# Design review: a minibinder against a patatin family protein from Bacillota

Target, a patatin family protein (possibly one domain of it): MVNAIIDAGGGLRNIYTAGVFDRCLDDNVYFDLCIGVSAGAANISTFLAGQRDRTYRFFHDYSQRKEYMSFGNFIKKGSYLDLDYIYSTLTNSDGEDPLDYPEIEKYKGQFLIVATEAKTGKAHYFTKEDLSQDNYRVINASCAIPVVCKPVSINGTEYMDGGVAVPVPLEKALEMGADKIVFALSKPKDFRRDNSRNEFLVKLIRRKYPETAKVLLESNAEYDRLLDKAIELEKEGRVLIVSPDDTCGVDTLTKDKEKLHALYEKGYRDAEKIKEFLCR

Starting binder, 91 residues: MSEKKKEVKEAKKELMRLVDAIDDLNEISDDDDKVFDRIQSFAAFLLDTLFDIDEDDVDEEKLKALEDFLKELVKLYEKEKDAVEERRRRR

Structure prediction before any mutation:
Amino acid sequence: MVNAIIDAGGGLRNIYTAGVFDRCLDDNVYFDLCIGVSAGAANISTFLAGQRDRTYRFFHDYSQRKEYMSFGNFIKKGSYLDLDYIYSTLTNSDGEDPLDYPEIEKYKGQFLIVATEAKTGKAHYFTKEDLSQDNYRVINASCAIPVVCKPVSINGTEYMDGGVAVPVPLEKALEMGADKIVFALSKPKDFRRDNSRNEFLVKLIRRKYPETAKVLLESNAEYDRLLDKAIELEKEGRVLIVSPDDTCGVDTLTKDKEKLHALYEKGYRDAEKIKEFLCR
Amino acid sequence: MSEKKKEVKEAKKELMRLVDAIDDLNEISDDDDKVFDRIQSFAAFLLDTLFDIDEDDVDEEKLKALEDFLKELVKLYEKEKDAVEERRRRR
Repeated sequence: MVNAIIDAGGGLRNIYTAGVFDRCLDDNVYFDLCIGVSAGAANISTFLAGQRDRTYRFFHDYSQRKEYMSFGNFIKKGSYLDLDYIYSTLTNSDGEDPLDYPEIEKYKGQFLIVATEAKTGKAHYFTKEDLSQDNYRVINASCAIPVVCKPVSINGTEYMDGGVAVPVPLEKALEMGADKIVFALSKPKDFRRDNSRNEFLVKLIRRKYPETAKVLLESNAEYDRLLDKAIELEKEGRVLIVSPDDTCGVDTLTKDKEKLHALYEKGYRDAEKIKEFLCR
Repeated sequence: MSEKKKEVKEAKKELMRLVDAIDDLNEISDDDDKVFDRIQSFAAFLLDTLFDIDEDDVDEEKLKALEDFLKELVKLYEKEKDAVEERRRRR
């Protein structure tokens, strides 16, 4: 029996899955396979490290800091979101809130971190073996939102956010033999994306990364297809979708800690059904 | 439709027109133009942000931030447009 979890990311709304993972820690839930996209990869890393409350502090407290994200960062560093501050300065062993990498090293299951090859648009699945003490750049790569952030170079190859090539790694989980899949979402499961954003984003990317631009044009349709497949599998008892009924007004510009906390609490409560689901 | 929700929709339309203008400028810009890279990065950030906003829960602080961001993007675009036109006059 292979039990899997997918965290598909979702910007600040991913505080919802911080609640999900903290509940899983409290309930001693184990997964044989973990697949993370973007912020979801960071959340899974903290979960595998056993570090309750850590992901909450990042989304609730550290996100308020100008070093984390600000217009000043854009002016001085060329990006609103500073991935190095988040996943090196805060996260390294000499940082304020270090990731307990030795605990991740003990994990015996499989951990996949999804990225998109910037030049080809192809999916790349980093593994636990691509992490080492104080070197978490594969998480940066998974989080490098197209054009918003510079691509992250790993061993001479540039990577962008995994959500471009793989909006939902459901089929990867199935390919790897997952029998039961917990699918953690930061948006309601009836949410469907439209193409307007991507049609315009492509115009900013296609000259330098034309193959990835082609993939980006299809990514919302792919998300919708995969979510519909997940809903079918949920009806069959193979998938449990854990998603908020309401995002509490949380978005990219949210600074209201009460709204962030409310979304975290929803995730914690909604995850109570995970342990039973996995035992069926 | 609330007045704030209407303002977000207008901001989206303005940004989409500006992205079209940036795309036109991109066709004549040098691949190594660092100022143009910043314009693209900021436009992408605003696309993500405006399409991420919960229109039913937008407040005055968020609207002010969006307005300030759009004004700054327009300023960056006009500066780059002027620079490209100046380079063409010198050729």

Everything below, structures and outcomes alike, comes from computation; no assay has tested any of these designs.

## F42M + F45K

F42M + F45K is predicted to weaken binding, and by a large margin, so the starting design remains the best design so far. Both positions are on the binder's helix 2. F42 packs against the target's F71 and F74, and M42 still does. F45 packs against target Y80 and V148; K45 keeps both and adds F74. The contacts survive on paper, so they don't explain the size of the drop. One plausible inference is that a charged lysine is a poor match for so aromatic and apolar a patch, but the pair was tried together and neither mutation can be blamed alone.

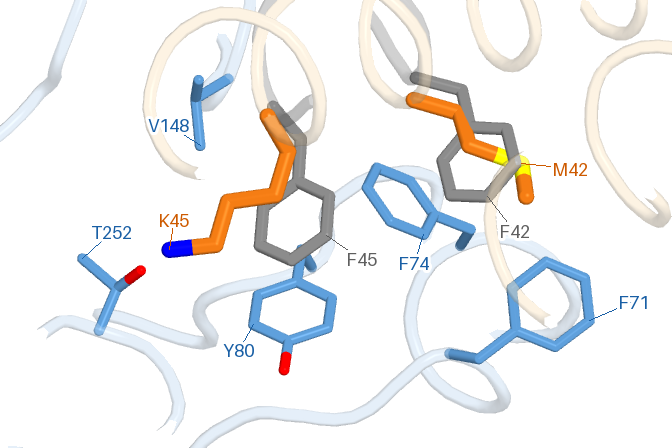
F42M and F45K beside target residues F71, F74, Y80, V148 and T252, with the old side chains in gray, the new ones in orange and the target in blue. Only one of the repeated predictions is pictured each time, with dashes for its possible hydrogen bonds; a bond that most other predictions lack is treated as absent in the text.

## Q40K + A65F

Carrying Q40K + A65F, the binder is predicted to form a stronger interaction with the target than the best design so far, and it takes over that place. On helix 2, the Q40 side chain hydrogen-bonds to the backbone of target L204; K40 gives that up and only grazes V147 and L204. On helix 3, A65 has no lasting contact with the target, while F65 packs against target Y80 and L253. The new aromatic surface is a likely source of the gain, though the two mutations aren't separated.

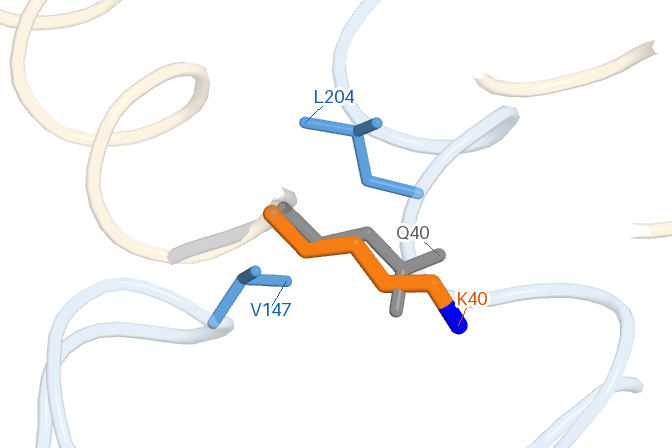
Q40K beside target residues V147 and L204.

## F51L + I53E

Computationally, the binder carrying F51L + I53E binds much less favorably than the best design so far, which stays in place. F51, on helix 2, packs against target S196 and R197. I53, in the loop that follows, lightly touches target D251 and L253. With both changed, the model no longer places the binder reliably, so there are no new contacts to read. A glutamate at 53 would bring negative charge close to target D251, which may be part of the problem; the share due to F51L is unknown.

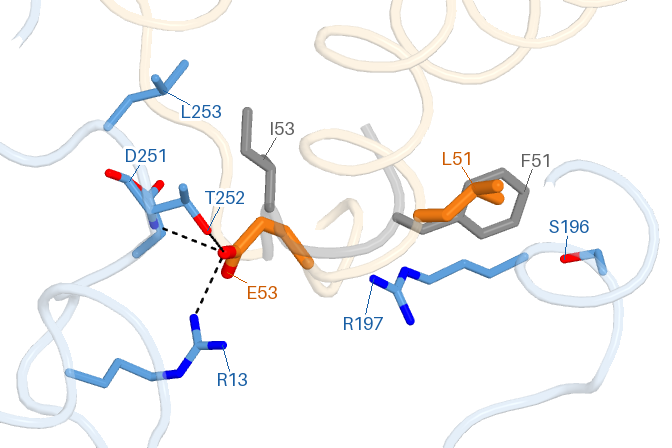
F51L and I53E near target residues R13, S196, R197, D251, T252 and L253.

## D57N + R88A

For the binder carrying D57N + R88A, association with the target is predicted to be on par with the best design so far, which is kept. D57, in the loop before helix 3, forms a salt bridge with target K259. N57 has no charge to offer and makes no lasting contact. R88, far along helix 3, doesn't touch the target, and neither does A88. The likely reading is that the salt bridge to K259 contributes little here.

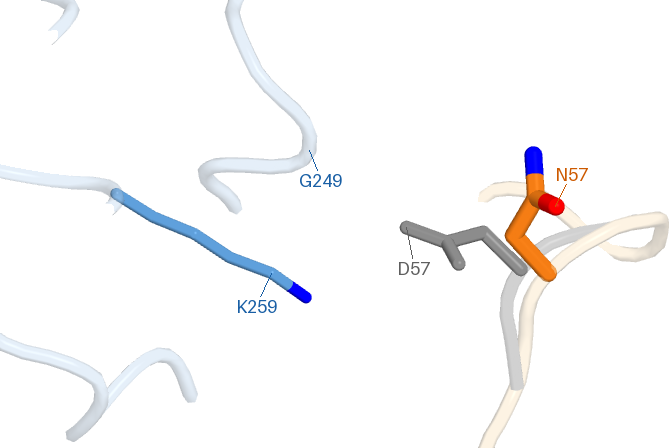
D57N near target residues G249 and K259.

## E27F + D31N

E27F + D31N is predicted to leave binding about as it is, and the best design so far carries on unchanged. Both residues lie near target R207. E27, on helix 1, makes only passing contact with it, and so does F27. D31, in the loop after that helix, forms a salt bridge with R207, which N31 replaces with a hydrogen bond. That polar substitute may be enough to hold the level. Nearby, N26 and S29 also gain hydrogen bonds, to K203 and R207 respectively.

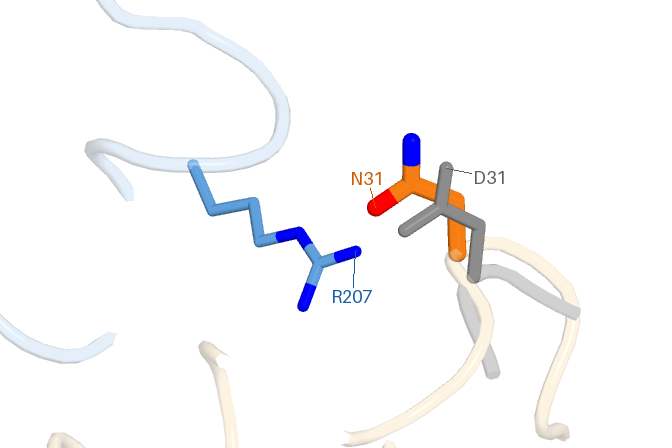
D31N facing target residue R207.

## M16D + I53V

Carrying M16D + I53V, the binder is predicted to form a weaker interaction with the target than the best design so far, which isn't replaced. M16 sits on helix 1 and packs against target F200. D16 still lies against F200, but a short, charged side chain is probably a poor partner for an aromatic ring. In the loop, V53 makes the same light contacts with target D251 and L253 as I53 did. That makes M16D the likelier culprit without proving it.

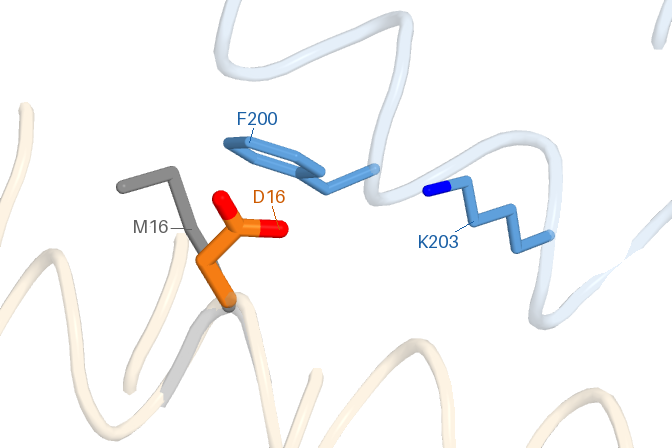
M16D near target residues F200 and K203.

## M16K + D57L

Computationally, the binder carrying M16K + D57L binds comparably to the best design so far, which is retained. K16 keeps the packing against target F200; lysine is charged, but its long hydrocarbon stretch can plausibly cover the ring as aspartate's short side chain can't. D57 again loses its salt bridge with target K259, and L57 just brushes G249. Elsewhere S29 gains hydrogen bonds to R207, while F45 loses its contact with T252 and E72 its contact with F71.

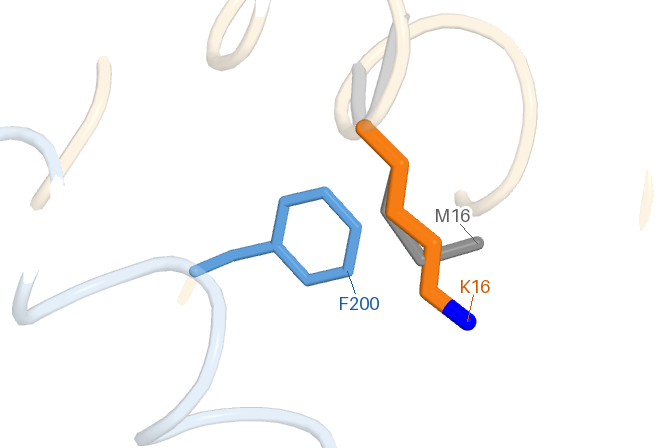
M16K against target residue F200.

## D23E + F45E

For the binder carrying D23E + F45E, association with the target is predicted to be disfavored relative to the best design so far, which holds its place. On helix 1, E23 repeats what D23 does: it packs against target K203 and forms a salt bridge with R206. On helix 2, F45 packs against target F74, Y80, V148 and T252, and E45 keeps only Y80. An acidic side chain probably suits this apolar pocket badly. F42 also loses F71, and I22 loses L204.

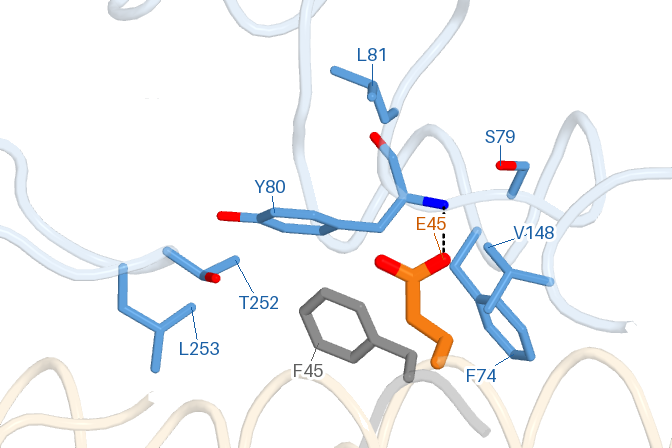
F45E among target residues F74, S79, Y80, L81, V148, T252 and L253.

## N26I + F69N

N26I + F69N is predicted to strengthen binding, and this version becomes the best design so far. On helix 1, N26 makes a hydrogen bond from its backbone to target R207; I26 packs against R207 instead. On helix 3, F69 packs against target F71, F74 and Y80, whereas N69 gives up that packing for a hydrogen bond to Y80. Around R207, D23 and E27 both gain salt bridges, and this added charge pairing may account for some of the improvement. Which mutation matters more can't be told.

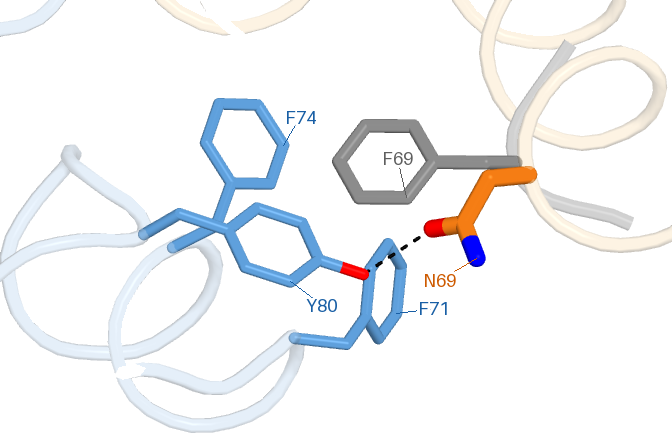
F69N near target residues F71, F74 and Y80.

## D48N + F51Y

Carrying D48N + F51Y, the binder is predicted to form an interaction that matches that of the best design so far, which is kept. Both residues are on helix 2. D48 has a salt bridge with target R197, and N48 swaps it for a hydrogen bond. Y51 packs against S196 and R197 just as F51 does, so the aromatic ring is preserved. Keeping a polar partner and a ring beside R197 seems sufficient, even though E61 loses its salt bridge with K255.

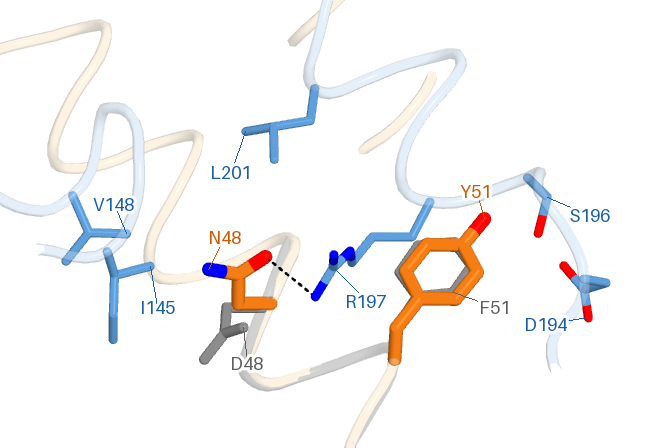
D48N and F51Y near target residues I145, V148, D194, S196, R197 and L201.

## D48N + T49L

Computationally, the binder carrying D48N + T49L binds far less favorably than the best design so far, which stands. N48 again hydrogen-bonds to target R197. T49, also on helix 2, packs against target T252 and L253, and L49 touches the same two residues. These contacts don't explain so large a loss. Because D48N was tolerated alongside F51Y, suspicion falls on T49L, perhaps through its extra bulk. Other contacts slip too: S41 loses its hydrogen bond to G78, and F42 loses Y80.

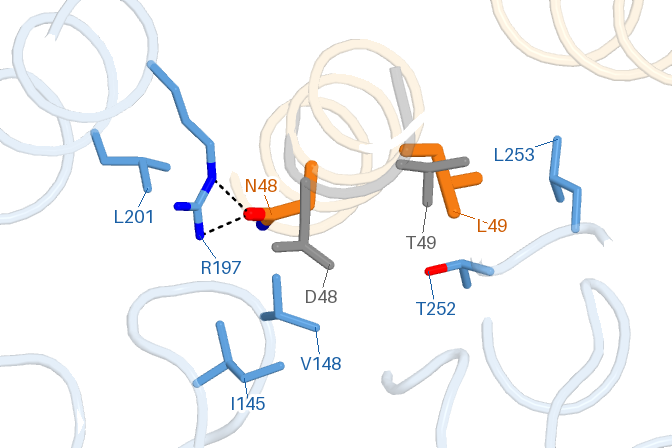
D48N and T49L near target residues I145, V148, R197, L201, T252 and L253.

## T49L + D54Y

For the binder carrying T49L + D54Y, association with the target is predicted to be strongly disfavored relative to the best design so far, which remains. T49 packs against target T252 and L253. D54, in the loop after helix 2, packs against G249 and hydrogen-bonds to D251 through its backbone. The model can't settle on a placement for the double mutant, so the new contacts are unknown. Leucine at 49 has now appeared in two large losses, each time with a partner.

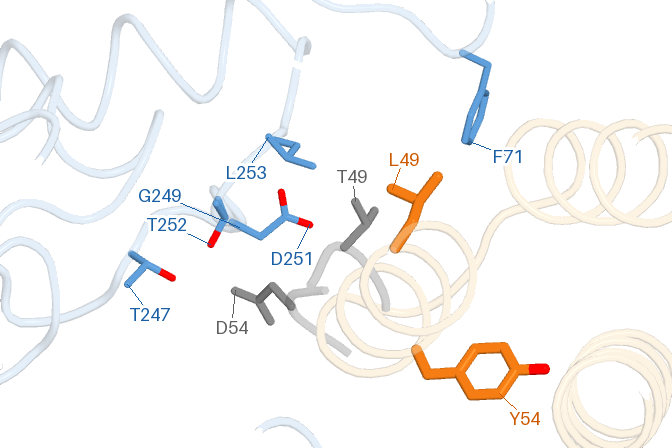
T49L and D54Y near target residues F71, T247, G249, D251, T252 and L253.

## T49N + I53H

T49N + I53H is predicted to weaken binding greatly, and the best design so far is unchanged. T49 meets target T252 and L253, and I53 packs against L253. Once more the predicted placement is too uncertain to show what N49 and H53 do. Both replacements are more polar than what they replace, which may suit the apolar L253 poorly.

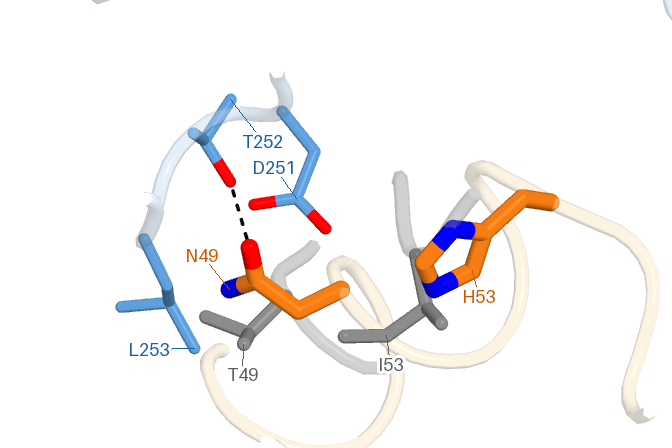
T49N and I53H near target residues D251, T252 and L253.

## L47F + L66A

Carrying L47F + L66A, the binder is predicted to form a much weaker interaction than the best design so far, which is kept. L47, on helix 2, packs against target F200 and L201. F47 holds F200, drops L201 and reaches S196 and R197. On helix 3, L66 lightly touches L253, and A66 touches nothing. D23 also loses its contacts with K203, R206 and R207. The larger ring may fit badly at 47, but the two mutations can't be untangled.

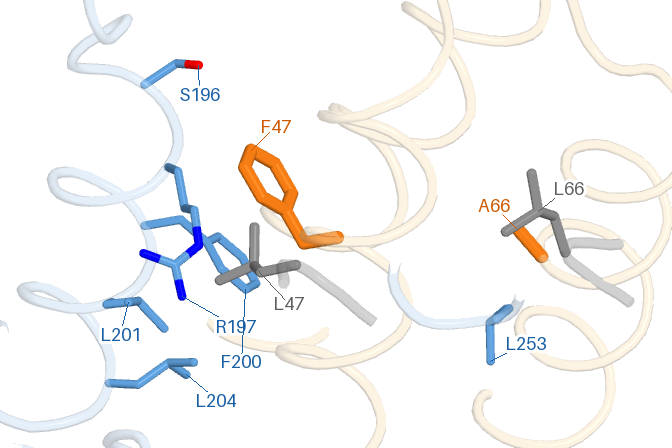
L47F and L66A near target residues S196, R197, F200, L201, L204 and L253.

## D48A + D52G

Computationally, the binder carrying D48A + D52G binds far less favorably than the best design so far, which stays as it was. Both are on helix 2. D48 forms a salt bridge with target R197; D52 forms one with R13 and hydrogen-bonds to T252. Alanine and glycine side chains can do neither, a likely reason for the loss. No trustworthy placement emerges, so any replacement contacts are unknown.

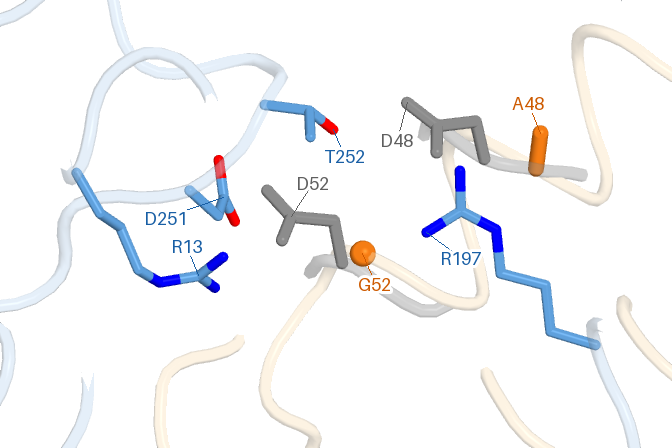
D48A and D52G near target residues R13, R197, D251 and T252.

## The best design overall

The best design carries Q40K, A65F, N26I and F69N, and is predicted to bind better than the starting one. In its final model, K40 hydrogen-bonds to the backbone of target L204.

Final binder: MSEKKKEVKEAKKELMRLVDAIDDLIEISDDDDKVFDRIKSFAAFLLDTLFDIDEDDVDEEKLKFLEDNLKELVKLYEKEKDAVEERRRRR

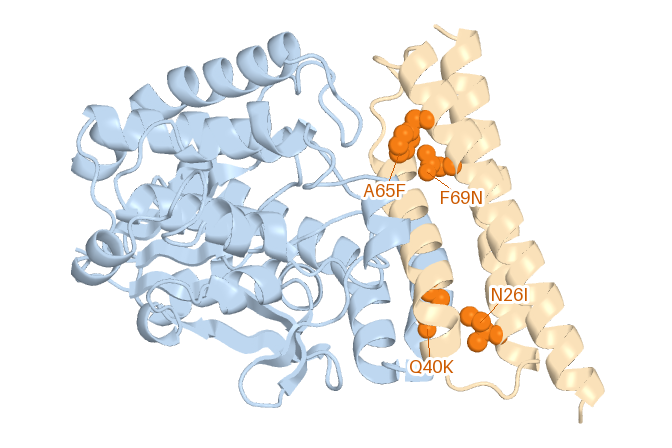
The whole final complex, with the target in pale blue, the binder in pale orange and the mutated side chains as orange spheres.

## What this target wants from a binder

The predictions favor a helix 2 that carries most of the interface. Position 45 should stay aromatic, facing Y80 and V148: lysine and glutamate there both came with losses. Position 51 also appears to want a ring beside S196 and R197, since tyrosine was tolerated and leucine fell in a failed pair. Threonine at 49 and leucine at 47 are best left alone, though every change there had a partner.

Polar partners matter beside the target's basic residues. Position 48 can be aspartate or asparagine facing R197, but removing the polar group together with D52 was costly. D52, which meets R13 and T252, is worth keeping. On helix 1, acidic residues at 23 and 27 suit the K203, R206 and R207 cluster, while 16 accepts methionine or lysine against F200 and probably not aspartate.

On helix 3, phenylalanine at 65 and asparagine at 69 both belong to improved pairs. In the loop, keep 53 apolar and avoid glutamate or histidine. Position 57 looks free to change.